# Shaping a minibinder against an RluA family pseudouridine synthase

A tyrosine on a β-strand sits amid the binding site on this target, the RluA family pseudouridine synthase of Massilicoli timonensis. Around it lie small polar side chains, hydrophobic patches and a lysine. All structures and binding outcomes described here are computed predictions, and none comes from an experiment.

Target sequence: MSRYYRHIVHTDEEIPLKKWMREHLQLTNRQISRLKFQPDALMVNHQRVYVSHLLQKGDLIEIKLESDRPPLPLSDPLYPLTVLYEDEDLLVLNKPCGSVVHPIHAHYHDTLLIQASGYCAKKGETVRLHCVGRLDKETSGIILLAKNRIAAQKLTEQRNSQQSQKTYYAIVEGVMEKQNDVISFPMMNDPAEPRKMIIHENGKAASTHYSVVKQFCDHALLAVTIKTGRMHQIRVHMKAIHHPLIGDVLYDGKPYPRLCLHACQIVFYQPFTNERISISAPYDASFQKLLVSSIR

Starting binder sequence: SERERERFVDAALEAQRERNFQGLSREQLREFYESLPESDRRELQAAIRSGNPFAGWLLFLHLLFGYAYANGFPIRFRVRR

The 81-residue binder lays its fourth helix across that tyrosine, the target's Y169. Its third helix offers D40 and E43 to the target's K214, and its tail runs beside the target's L84, Y85 and E86. Each candidate is made from the template, meaning the best design so far, and compared with it.

## 1. G66S

Does G66S raise predicted binding? It doesn't; binding is flat.

G66, in the binder's fourth helix, only grazes the target's Q288. Serine adds a hydroxyl that hydrogen bonds to the target's Y283, but that bond may do little more than replace one with water. The template keeps glycine.

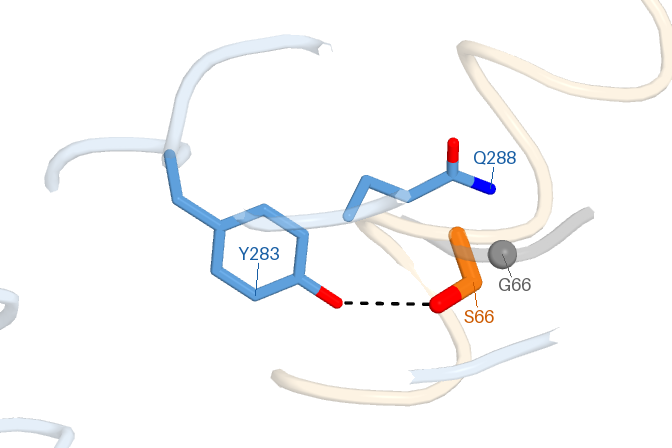
G66S beside target Y283 and Q288, with the old residue in gray, the new side chain in orange and the target's residues in blue. Here and below, any dashes link polar atoms that lie close in one sampled model; the text counts only contacts that most of the models share.

## 2. F54Y

What is the predicted binding outcome of F54Y? No meaningful shift.

F54, also in the fourth helix, rests against the target's T167, A223 and T225. Tyrosine stays against T167 and hydrogen bonds to it and to Q165, but leaves the other packing behind. Elsewhere, binder Y69 gains a hydrogen bond to the backbone of target A285, while binder R80 leaves target Y85. Polar gains and packing losses seem to cancel, and phenylalanine stays.

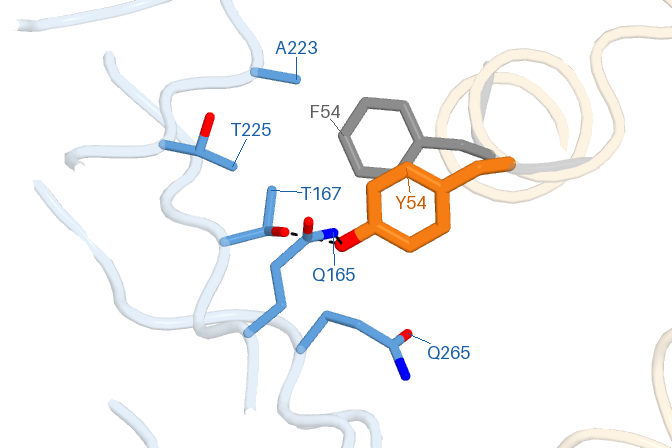
F54Y with target Q165, T167, A223 and T225.

## 3. F65Q

Does the F65Q candidate retain, exceed or fall short of the template's modelled binding? It exceeds it.

In the fourth helix, F65 lies against the target's Y169, A281, P282 and Y283. Glutamine keeps the packing with P282 and Y283 and adds a hydrogen bond to the Y283 backbone. Satisfying that backbone with an amide plausibly outweighs the packing lost here and at binder Y69, F77 and R80. F65Q is carried forward.

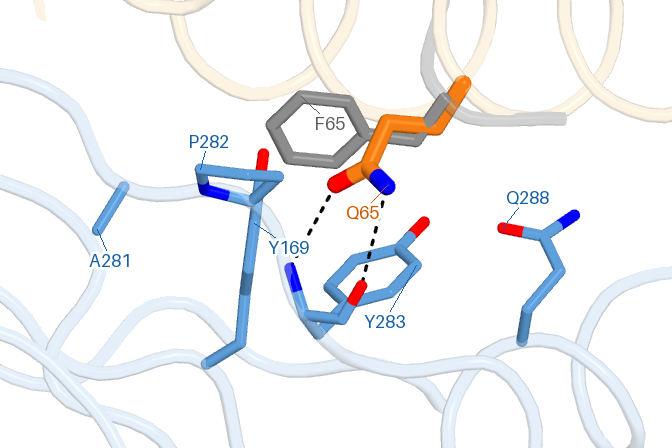
F65Q with target Y169, A281, P282 and Y283.

## 4. H62V

Would H62V be expected to mature affinity? No, it sharply erodes predicted affinity.

H62, in the fourth helix, nestles against the target's L221 and L291 and hydrogen bonds to Y283. Valine is shorter, has no polar group for that bond and is less at home in a helix. These are likely causes, though the candidate cannot be placed reliably on the target, so its contacts are unknown. Histidine stays.

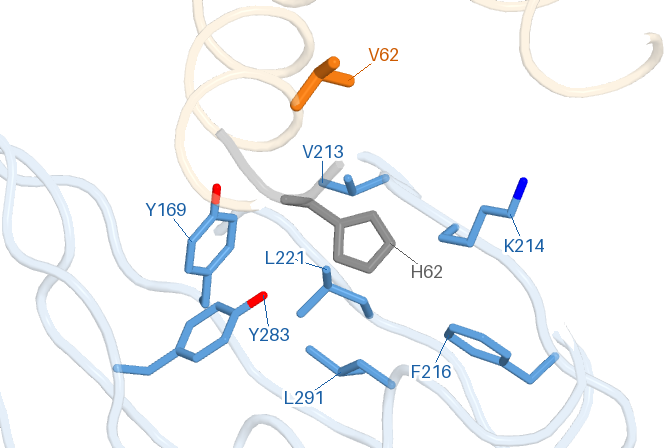
H62V, overlaid on the template's pose, with target Y169, L221, Y283 and L291.

## 5. R19H

Does R19H raise computed binding? It does.

R19, in the binder's first helix, leans on the target's S278. Histidine preserves that contact and hydrogen bonds to the target's Q265 and S278, while binder E18 gains a backbone hydrogen bond with target R276. A compact ring that can donate and accept hydrogen bonds appears to suit these polar strands better than a long, flexible arginine. R19H joins the template.

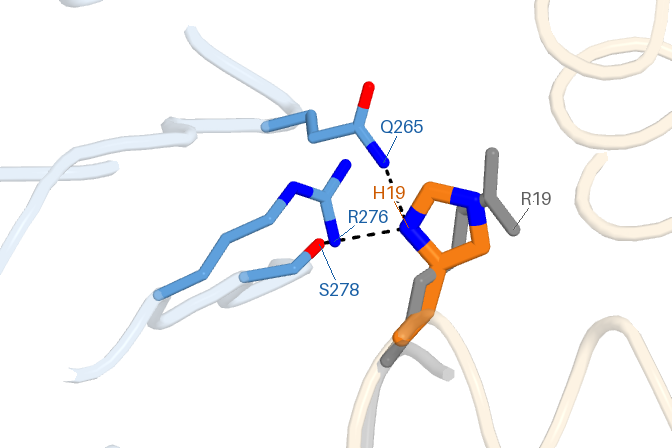
R19H with target Q265, R276 and S278.

## 6. D40R/L58D/L61F

What does D40R/L58D/L61F do to predicted binding? It brings a large reduction.

In the template, D40 of the third helix forms a salt bridge with the target's K214. In the fourth helix, L58 lies against target Y169, and L61 skims Y169 and S280. The candidate has no dependable modelled arrangement. Arginine may repel the lysine, aspartate may bury a charge, and phenylalanine may crowd the interface, but their effects cannot be separated. None is kept.

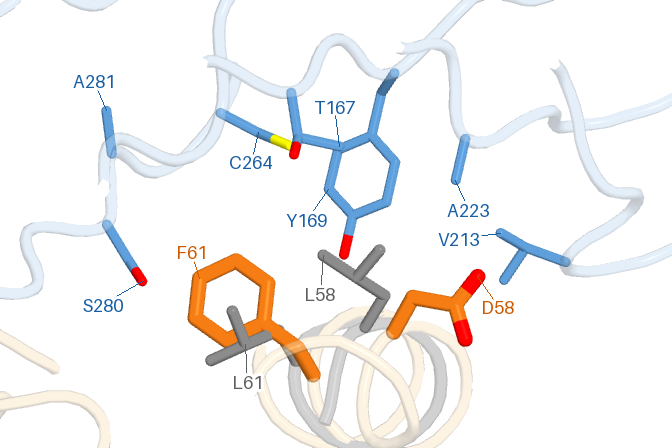
L58D and L61F, overlaid on the template's pose, with target T167, Y169, A223 and S280.

## 7. R81D

Does R81D match, surpass or fall short of the template's predicted binding? It falls short.

The binder's last residue, R81, makes only glancing contact with the target's E275, and aspartate instead brushes the target's E86. A negative charge near acidic residues may be unfavorable, although such faint contacts explain little. Arginine stays.

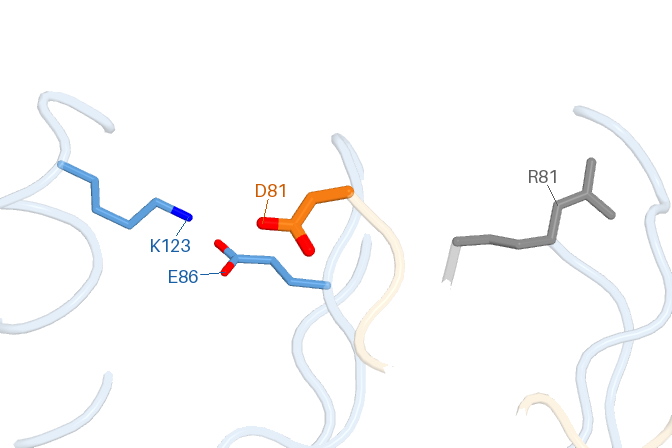
R81D, with the old binder overlaid on the new pose, near target E86 and K123.

## 8. R76D

Would R76D count as an affinity-maturing mutation? Yes, predicted affinity rises greatly.

Neither arginine nor aspartate at this binder loop position has a lasting contact with the target, so direct contacts do not explain the gain. Elsewhere, binder W57 gains a hydrogen bond to target S280, binder Y69 meets target V292, and the backbone of binder V79 pairs with that of target L84. The charge reversal may help the tail settle along the target's strand. R76D is carried forward.

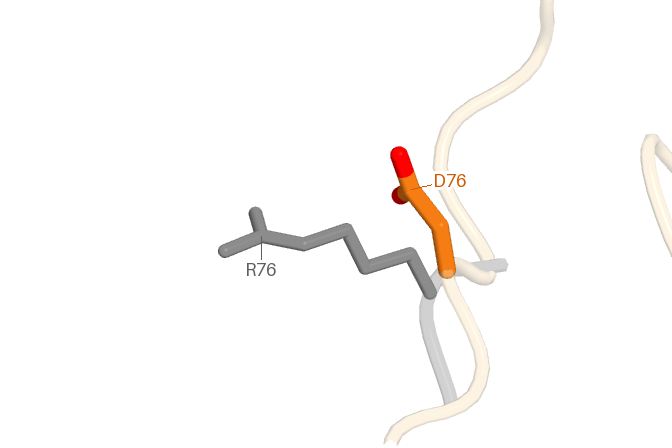
R76D, with no target residue near enough to be drawn.

## 9. V79E

Does V79E strengthen modelled binding? It doesn't; it weakens it.

In the binder's tail, V79 sits against the target's Y85 and I279. Glutamate keeps the Y85 contact and the backbone bond to L84 but loses I279, probably because a carboxylate is a poor partner for isoleucine. Binder R78 picks up target L84, but binder N20 and W57 lose hydrogen bonds and Y69 leaves target V292. Valine stays.

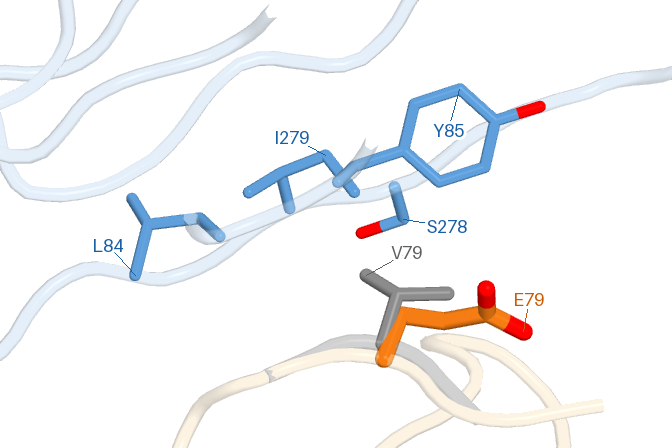
V79E with target L84, Y85 and I279.

## 10. E18Q/L58N/L59K

What is the computed binding outcome of E18Q/L58N/L59K? A steep reduction.

In the template, E18 of the first helix has a backbone hydrogen bond with target R276. In the fourth helix, L58 covers target T167 and Y169, and L59 just reaches V213. No trustworthy placement emerges for the candidate. Making the leucines polar or charged plausibly spoils the helix's hydrophobic face, though no single mutation can be blamed. The template is unchanged.

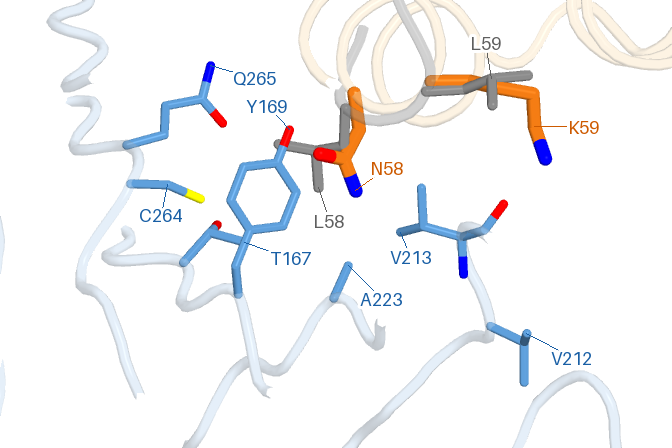
L58N and L59K, overlaid on the template's pose, with target T167, Y169 and V213.

## 11. E18D

Does E18D retain, exceed or fall below the template's expected binding? It retains it.

Glutamate and the shorter aspartate make the same backbone hydrogen bond with the target's R276. The charge is conserved and the bond seems indifferent to side-chain length, which would explain the tie. The template keeps glutamate.

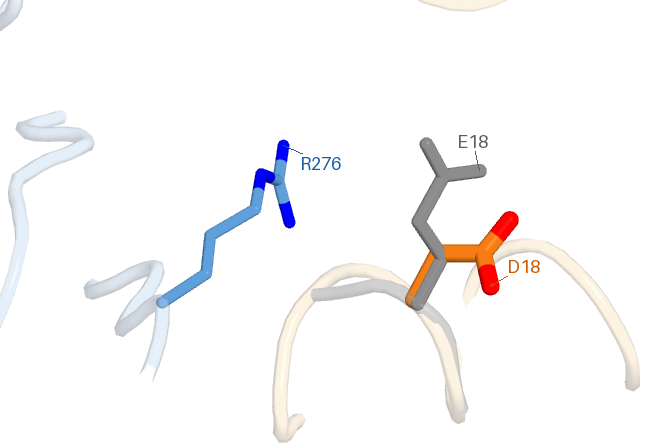
E18D beside target R276.

## 12. H19Y/N20S/H62D

Would H19Y/N20S/H62D mature affinity? No, modelled affinity erodes severely.

Tyrosine at binder position 19 still touches target S278, but trades histidine's hydrogen bonds to Q265 and S278 for a backbone bond with S278. In the adjoining loop, serine loses N20's bond to the S278 backbone. Aspartate at binder position 62 still bonds to target Y283 and gains a salt bridge with K214, yet gives up V213 and L291, while binder E43 loses its own bridge to K214.

A charge in this partly hydrophobic spot may cost more than is repaid by new contacts, including a salt bridge from binder E18 to target R276. The mutations are not tested separately, and none is kept.

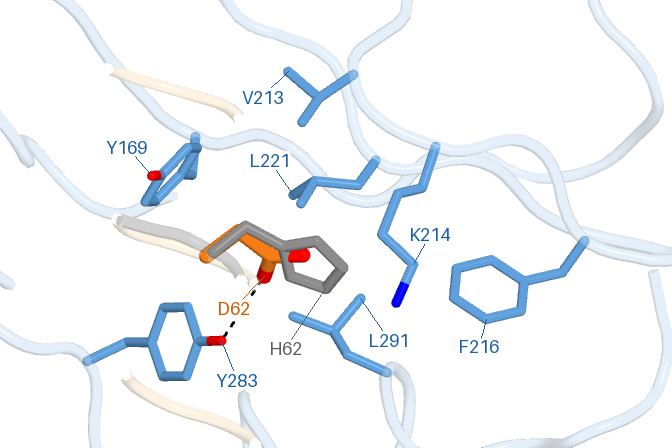
H62D with target V213, K214, L221, Y283 and L291.

## 13. Q45M/L58F/F77P

Does Q45M/L58F/F77P raise predicted binding? It doesn't; it lowers it greatly.

Position 45, in the binder's third helix, has no stable contact before or after. Phenylalanine at 58 keeps leucine's contacts and also reaches the target's A223, C264 and Q265. In the tail, proline keeps F77's contact with target S280 but loses A281 and P282. Contacts of binder H19 and N20 also rearrange, and W57 loses its hydrogen bond. Losing the tail's aromatic ring may hurt, or the added bulk at 58 may shift the binder. The template stands.

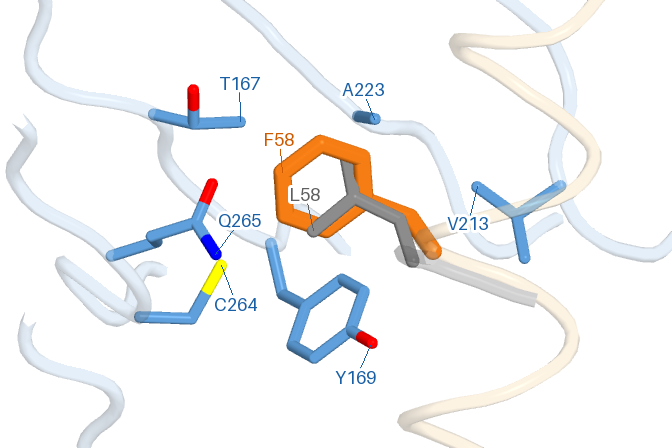
L58F with target T167, Y169, A223, C264 and Q265.

## 14. E18H/L58M/R80P

What is the predicted binding outcome of E18H/L58M/R80P? An improvement.

Histidine at binder position 18 keeps the backbone bond with target R276 and adds both packing and a side-chain hydrogen bond to it. Methionine at 58 keeps target T167 and Y169 and extends to A223, perhaps because its flexible, nonpolar chain adapts to the surface. In the tail, proline lightly touches target Y85, where R80 has no persistent contact.

Binder E43 and R81 also gain packing with target K214 and D87 respectively, while binder W57 loses its bond to S280. The credit belongs to the set, and all three mutations are kept.

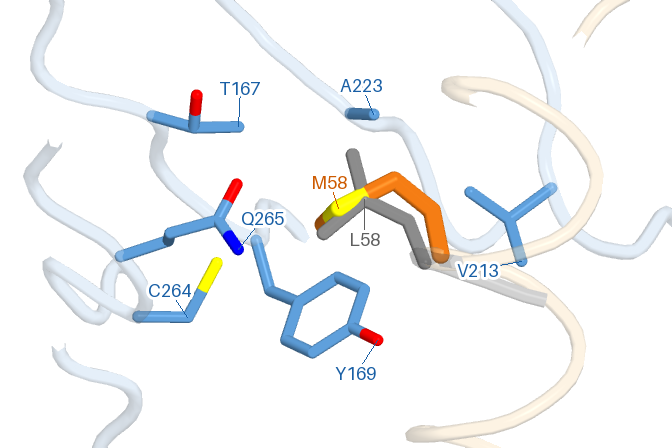
L58M with target T167, Y169 and A223.

## The resulting design and the target's preferences

The best design overall is candidate 14, which carries E18H/R19H/L58M/F65Q/R76D/R80P. It is predicted to bind far better than the starting design, and its interface is modelled with confidence.

Final binder sequence: SERERERFVDAALEAQRHHNFQGLSREQLREFYESLPESDRRELQAAIRSGNPFAGWMLFLHLLQGYAYANGFPIDFRVPR

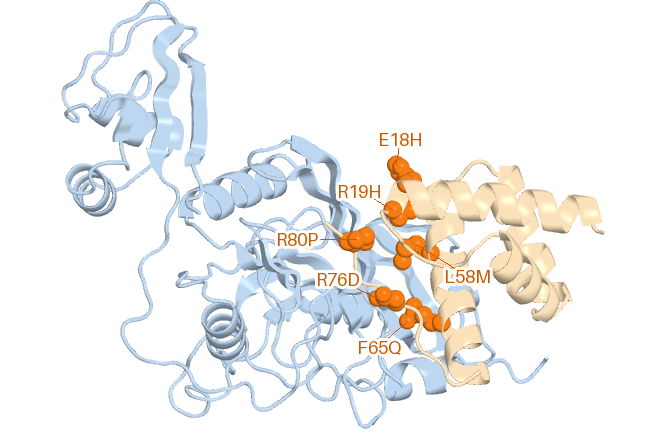
The whole final complex, with the target in pale blue, the binder in pale orange and side chains that differ from the start as orange spheres.

What does this target want from a binder? The predictions favor a fourth helix with nonpolar F54, M58 and L59 over the target's T167, Y169, A223 and V213, followed by H62 and Q65, which combine packing with hydrogen bonds to target Y283. They favor histidine at binder position 19 facing target Q265 and S278, flanked in the best design by H18 and N20, with acidic D40 and E43 beside target K214. In the tail, they favor aspartate at 76, although it makes no steady contact, and hydrophobic V79 against target Y85 and I279, with aromatic F77 retained.

The predictions disfavor valine at binder position 62 and acidic residues at 79 or 81. Less certainly, since these appear only in combinations, they argue against polar or charged replacements at 58 and 59, arginine at 40, aspartate at 62, and phenylalanine at 58 together with proline at 77.